Design review of a nanobody against Desulfomonile tiedjei glutaredoxin

The starting design was a nanobody (VHH) of 124 residues, seated on a mostly helical patch of a glutaredoxin from Desulfomonile tiedjei. All structures here were computed rather than measured, as was every verdict on whether a change strengthened, weakened or preserved binding.

Target sequence: MTYLFTKAGCGKCEWVKSHVDLNSVKDLTVLQLDQENTEALALLAYYECVSLSEKQLPILVSESDEVITGAGHIRKYLESNCKEN

Starting nanobody: QVQLVESGGGLVQAGDSLTLSCAASGRTSIPDYMGWFRQHPGKEREFVASIPAYGRRPYYADSVKGRFTISRDDVKNMVYLQMNSLKPEDTAVYYCAAIYFPDGSGRPGHDMYWGQGTQVTVSS

Residues are numbered sequentially along each chain, without an antibody numbering scheme. The nanobody's framework residues Phe37, Arg45, Phe47 and Trp114 lay against target Thr38, Leu41, Ala42, Ala45 and Val50. Tyr33 in CDR1 covered target Ala45 and Tyr46, while Tyr59 in CDR2 hydrogen-bonded to the target backbone at Glu48, Val50 and Ser51. CDR3 brought Ile99, Phe101, His110 and Met112 against target Glu39, Ala42, Leu43 and Tyr46. Every substitution was made in the binder, and each variant was built on and compared with the best design so far, called the reference.

Variant 1. Y33L/M112V changed Tyr33 in CDR1, which had rested on target Ala45 and Tyr46, and Met112 in CDR3, which had touched target Glu39 and Ala42. The result was predicted to be a better binder than the starting design and became the reference. Leu33 kept the contact with Tyr46, and Val112 the one with Ala42. Compact hydrophobic side chains may have fitted more easily against the helix, though the shorter reach did not itself explain the gain, and neither substitution was tested alone.

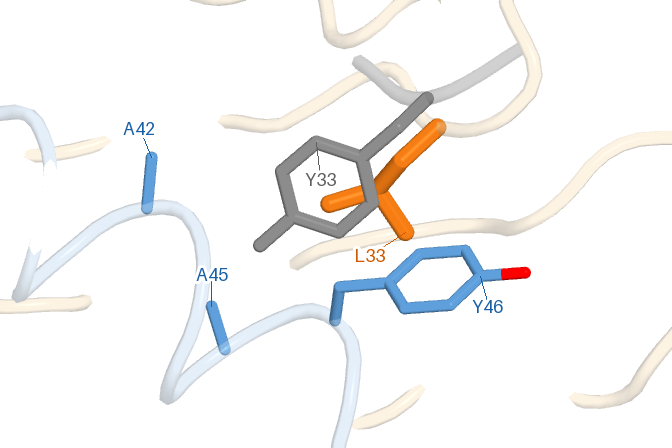
Y33L beside target Ala42, Ala45 and Tyr46, with the old side chain in gray, the new one in orange and target residues in blue. Throughout, dashed lines are the polar contacts of just the one model drawn; the text counts only contacts that most of the models share.

Variant 2. Y59S/F101L replaced two aromatic residues. Tyr59 in CDR2 had lain across target Ala45, Glu48 and Val50 and hydrogen-bonded to the Val50 backbone, while Phe101 in CDR3 had met target Tyr46. In the model, this variant bound far less avidly. Ser59 only grazed Glu48, whereas Leu101 still reached Tyr46. Binder Arg56 gained a salt bridge to target Glu48, but His110 let go of target Glu39 and Val112 of target Ala42. Serine was probably too short to supply either the tyrosine's packing or its hydrogen bond.

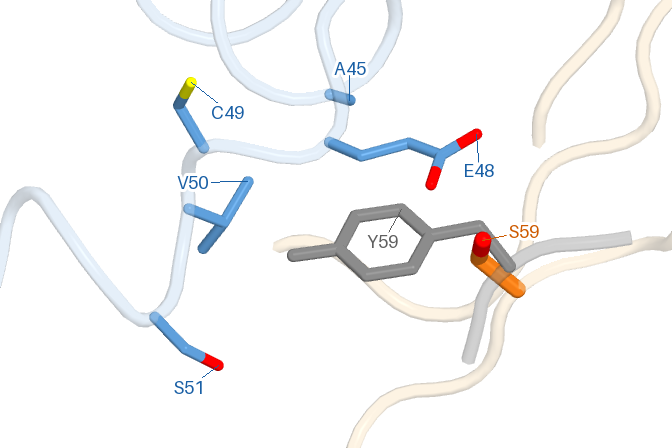
Y59S with target Ala45, Glu48, Val50 and Ser51.

Variant 3. Y59F/F101Y removed the hydroxyl from Tyr59, the partner of the target's Val50 backbone, and added one to Phe101, next to target Tyr46. The pair was predicted to be highly unfavorable for binding. The variant could not be placed reliably on the target, so no new contacts could be read. Loss of the backbone hydrogen bond was a plausible cause, but a polar group at 101 may also have been hard to accommodate.

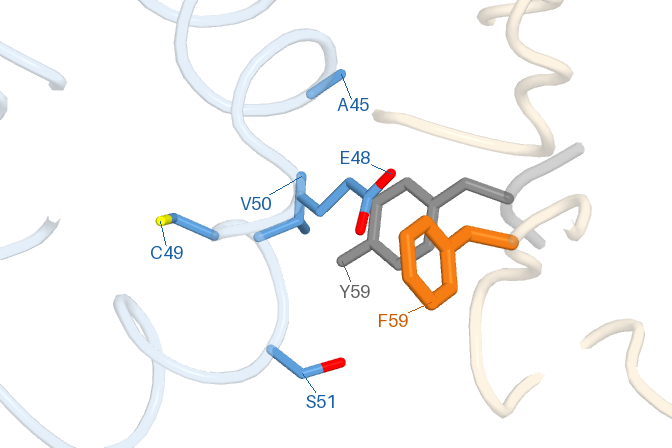
Y59F and the target stretch from Glu48 to Ser51, together with Ala45.

Variant 4. D32Y/I99F put aromatic rings in place of Asp32 in CDR1, which had only brushed target Tyr46, and Ile99 in CDR3, which had sat against target Ala42 and Leu43. The computed outcome against the reference was strongly negative for binding. No trustworthy arrangement of the complex emerged. A rigid ring at 99 may have been too bulky so close to the helix, although Tyr32 could have shared the blame.

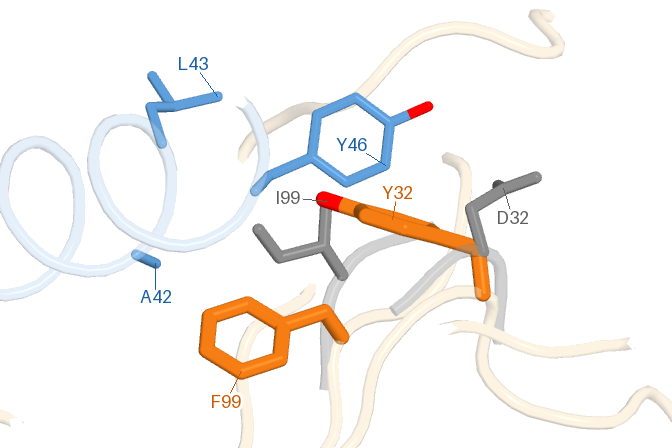
I99F and D32Y near target Ala42, Leu43 and Tyr46.

Variant 5. I99L/V112F altered two CDR3 residues, Ile99 on target Ala42 and Leu43, and Val112 on target Ala42. The modelled complex appeared about as stable as the reference, which was kept. Leu99 touched Leu43, and Phe112 spread across target Thr38, Glu39 and Ala42. Binder Phe37 traded target Ala45 for Thr38, and binder Arg56 reached target Tyr46. The wider footprint at 112 brought no net benefit in this pairing, perhaps because neighboring residues had to adjust around the ring.

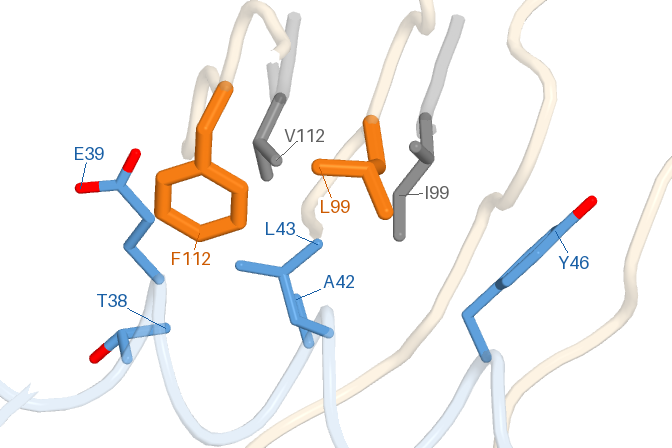
I99L and V112F along target Thr38, Glu39, Ala42, Leu43 and Tyr46.

Variant 6. Y59F/V112L took the hydroxyl off Tyr59, which had bonded to the target's Val50 backbone, and enlarged Val112, which had touched target Ala42. This made for a worse predicted binder. Leu112 reached target Glu39 as well as Ala42, but Phe59 held no consistent contact with the target, despite retaining the ring. This suggested that the hydroxyl helped hold the ring against Ala45 and Val50, although the second substitution prevented a clean attribution.

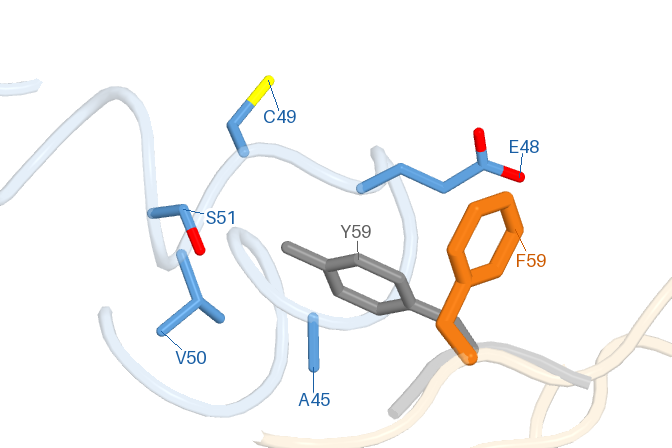
Y59F in relation to target Ala45, Glu48, Cys49 and Val50.

Variant 7. F101T alone replaced the CDR3 ring that had rested on target Tyr46 with a small, polar side chain. The variant was predicted to be on par with the reference and was not carried forward. Thr101 made only glancing contact with Tyr46, but binder Asp32 and Ile99 now lay against that residue. Binder His110 lost its contacts with target Tyr3 and Glu39. The ring at 101 therefore seemed dispensable, possibly because its neighbors could cover Tyr46 instead.

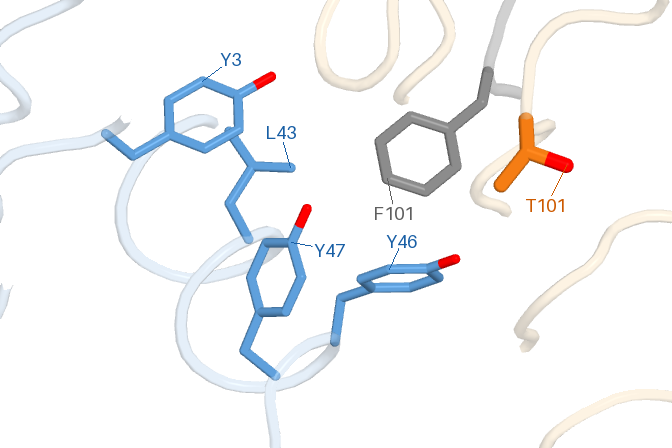
F101T among target Tyr3, Leu43, Tyr46 and Tyr47.

Variant 8. F101W enlarged the same ring beside target Tyr46, again with no other change. With it, the nanobody was expected to bind less avidly. Trp101 both touched Tyr46 and hydrogen-bonded to it, so the contacts did not account for the decline. The larger indole may have strained the loop, and a new hydrogen bond need not repay the cost of taking its partners out of water.

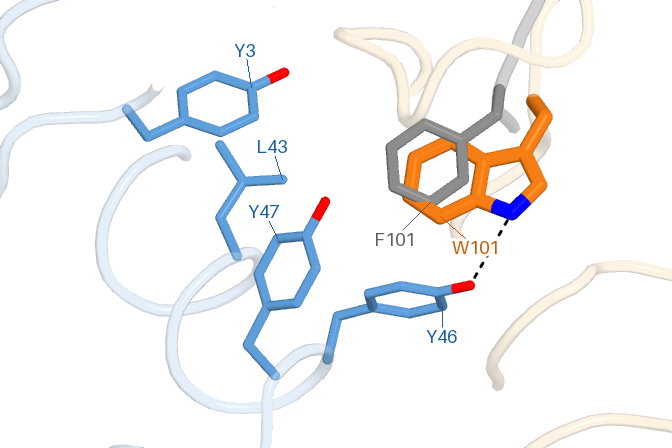
F101W next to target Tyr46, with Tyr3, Leu43 and Tyr47 also drawn.

Variant 9. I99L, now on its own, moved the branch point of the side chain that had lain against target Ala42 and Leu43. It was computed to be favorable for binding and entered the reference. Leu99 gave up Ala42 and spanned Leu43 and Tyr46. In the framework, binder Arg45 gained packing, a salt bridge and a backbone hydrogen bond with target Glu36, while Phe37 left target Ala45. Leucine's shape probably suited the hydrophobic surface between Leu43 and Tyr46. By comparison, Phe112 in variant 5 appeared to have cancelled this benefit.

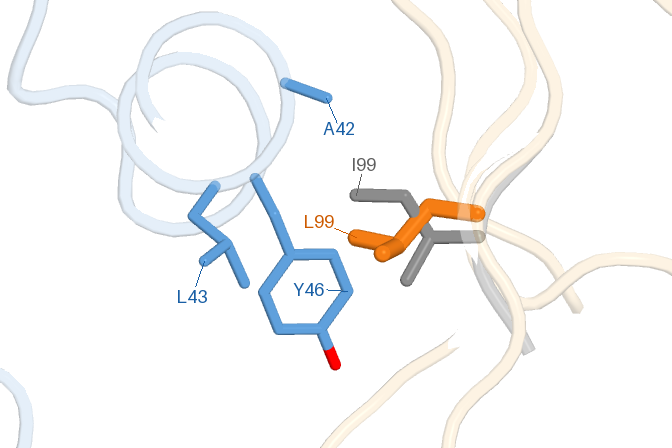
I99L facing target Ala42, Leu43 and Tyr46.

Variant 10. Y59W/L99Y enlarged Tyr59, then hydrogen-bonded to the target backbone at Val50 and Ser51, and Leu99, which had bridged target Leu43 and Tyr46. The calculation came out strongly negative for binding. It gave no dependable binding geometry. Tryptophan cannot put a donor where tyrosine holds its hydroxyl, and a ring at 99 may again have crowded the helix. Either could have been responsible.

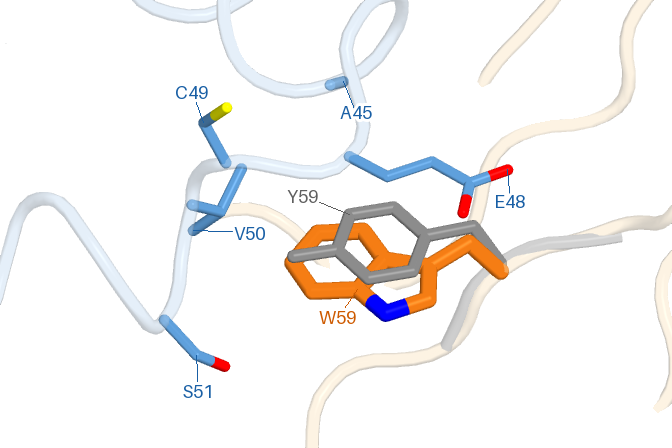
Y59W laid onto the earlier design's pose, with target Ala45, Glu48, Val50 and Ser51.

Variant 11. F101I/G109E changed two CDR3 residues: Phe101, by now against target Leu43 and Tyr46, and Gly109, which had skimmed target Met1 and Tyr3. The predicted complex appeared much less stable than the reference. Ile101 retained only Tyr46, and Glu109 came to the fringe of target Glu39. Binder Glu44 picked up target Gln35, but Arg45 lost its hold on target Glu36. Since threonine had been tolerated at 101, suspicion fell more on Glu109, which brought like charges together and removed a flexible glycine, though it was not tested separately.

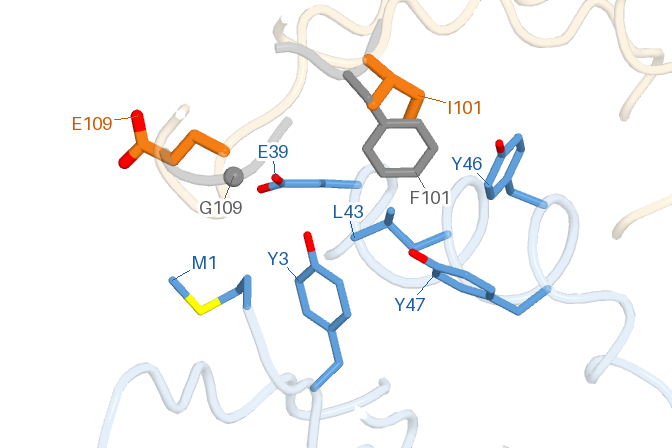
F101I and G109E with target Met1, Tyr3, Glu39, Leu43 and Tyr46.

Variant 12. L99W/V112E replaced Leu99, on target Leu43 and Tyr46, with a much larger residue, and Val112, on target Ala42, with an acidic one. Together they made for a far worse binder in the prediction. The nanobody shifted, leaving Trp99 on Ala42 and Glu112 hydrogen-bonded to target Thr38. Binder Asp62 found target Ser51 and Lys55, and Pro108 found target Leu43, but Leu33 lost target Ala45 and Arg45 lost contacts with target Glu36. Bulk at 99 and a carboxylate near target Glu39 could each have displaced the binder.

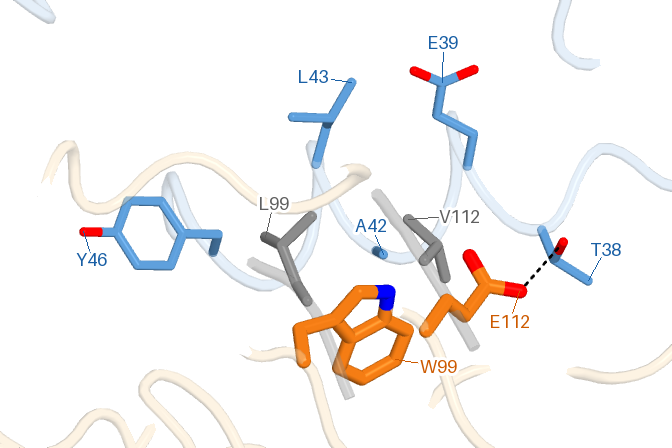
L99W and V112E by target Thr38, Glu39, Ala42, Leu43 and Tyr46.

Variant 13. R57G/D103S removed two charges, from Arg57 in CDR2, which had been marginally in touch with target Glu48, and Asp103 in CDR3, which had made no lasting target contact. The variant was rated a likely better binder than the reference and replaced it. Gly57 remained peripheral and Ser103 stayed clear of the target, but binder Arg56 gained a hydrogen bond to the backbone of target Tyr46. Glycine may have freed CDR2 to position its neighbor, although a contribution from Ser103 could not be excluded.

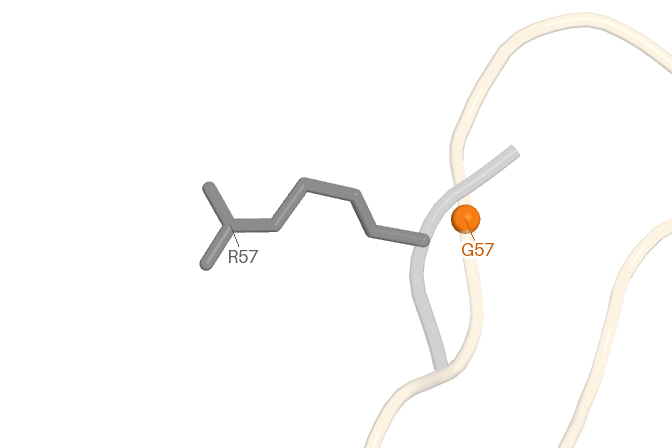
R57G, with no target residue near enough to be drawn.

Variant 14. Y54G/P102Y changed Tyr54 in CDR2 and Pro102 in CDR3, neither of which had been in steady contact with the target. The model indicated more avid binding, and both substitutions were carried forward. Neither Gly54 nor Tyr102 engaged the target, so contacts offered no explanation. Introducing a glycine and removing a proline both relax backbone constraints, which might have let the loops settle better.

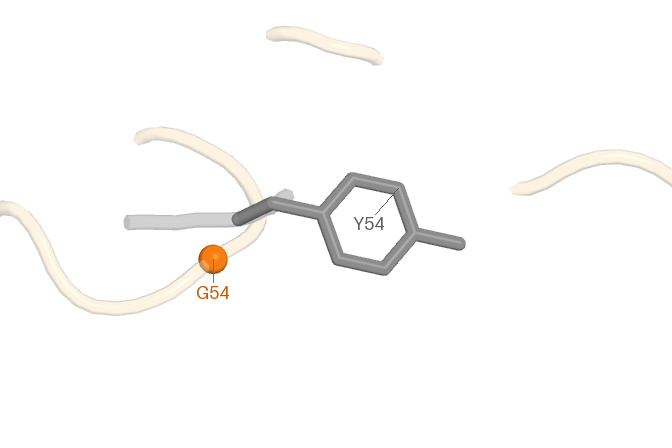
Y54G, which has no target residue within drawing range.

Variant 15. I30S/G104S placed serines at Ile30 in CDR1 and Gly104 in CDR3, both without regular target contacts. The pair was predicted to be neutral for binding, and the reference stood. Neither serine engaged the target, consistent with small polar residues being tolerated at these sites away from the interface.

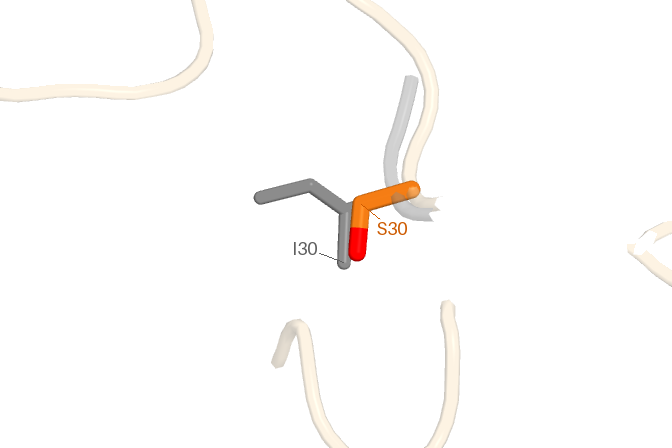
I30S, shown without target residues because none lies close enough.

Variant 16. D32Y/Y59L changed Asp32, at the edge of target Tyr46, and Tyr59, which had covered target Ala45, Glu48 and Val50 and bonded to the Val50 backbone. The computed effect on binding was negative. Tyr32 made fuller contact with Tyr46, but Leu59 kept only Glu48. The lost packing and hydrogen bond at 59 probably outweighed anything gained at 32, though Tyr32, also present in variant 4, may itself have been unhelpful.

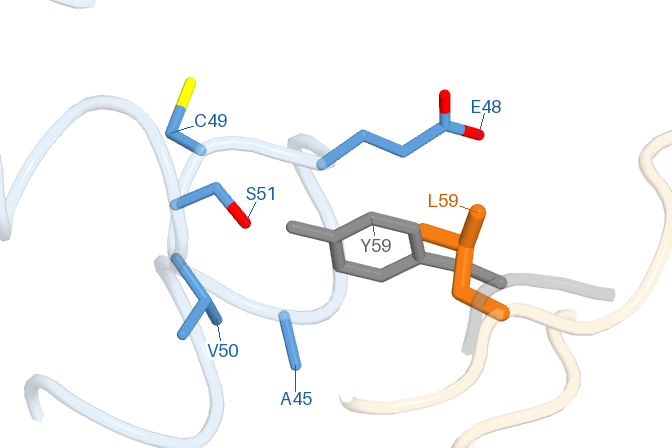
Y59L alongside target Ala45, Glu48, Val50 and Ser51.

Variant 17. P108Y/H110Y put tyrosines at two CDR3 positions. Pro108 had lightly touched target Met1, while His110 had nestled against target Tyr3, Glu39 and Leu43 and hydrogen-bonded to Tyr3 and Glu39. The modelled complex appeared far less stable than the reference. The nanobody docked differently, with Tyr108 on target Ala8 and Gly9, and Tyr110 against target Leu33, Leu41 and Leu44 and hydrogen-bonded to target Ser53. Tyrosine probably could not reproduce histidine's compact polar fit, though replacing the proline may also have reshaped the loop.

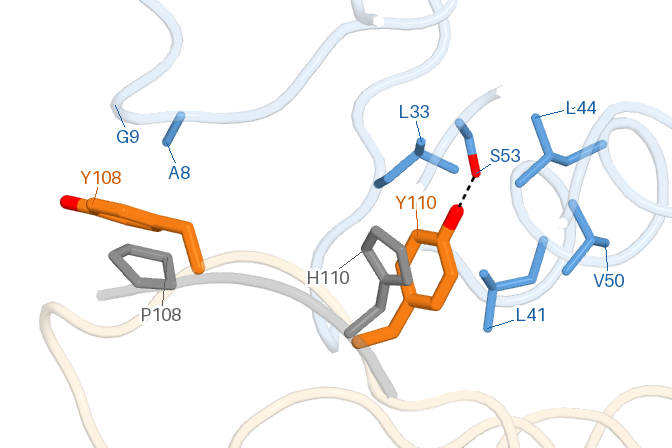
H110Y and P108Y with target Ala8, Gly9, Leu33, Leu41, Leu44 and Ser53, the old binder being laid onto the new pose.

The best design overall was variant 14, which carried Y33L/Y54G/R57G/I99L/P102Y/D103S/M112V. It was predicted to bind far better than the starting design, and its interface was modelled with confidence.

Final nanobody: QVQLVESGGGLVQAGDSLTLSCAASGRTSIPDLMGWFRQHPGKEREFVASIPAGGRGPYYADSVKGRFTISRDDVKNMVYLQMNSLKPEDTAVYYCAALYFYSGSGRPGHDVYWGQGTQVTVSS

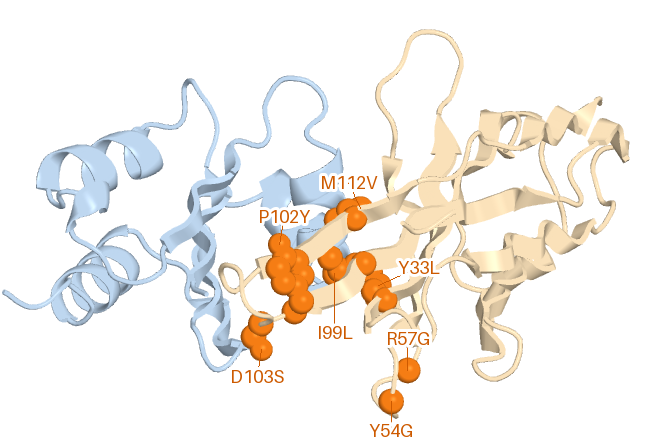
The whole final complex, with the target in pale blue, the binder in pale orange and the side chains that differ from the start as orange spheres.

The predictions favored a binder that covered the target's helical face from Thr38 to Tyr46 with moderately sized hydrophobic residues: Leu33 on Ala45 and Tyr46, Leu99 on Leu43 and Tyr46, and Val112 on Glu39 and Ala42. Binder Phe37, Phe47 and Trp114, which were never varied, added framework packing. Phe101 also met target Leu43 and Tyr46, but threonine served about equally there, while tryptophan did worse.

Around this face, the models favored well-placed polar groups. Binder Tyr59 combined a ring against target Ala45 and Val50 with a hydrogen bond to the Val50 backbone, and every variant that replaced it lost ground, though always with a second substitution present. Binder His110 bonded to target Tyr3 and Glu39, Arg56 to target Glu48 and the Tyr46 backbone, and Arg45 to the backbone-bonding site it had gained with target Glu36. Loop positions with little or no target contact also merited attention, since the pairs at 57 and 103 and at 54 and 102 improved predicted binding. On the evidence of paired substitutions, the changes to avoid were aromatic residues at 99, acidic residues at 109 or 112 near target Glu39, and tyrosines at 108 and 110 together.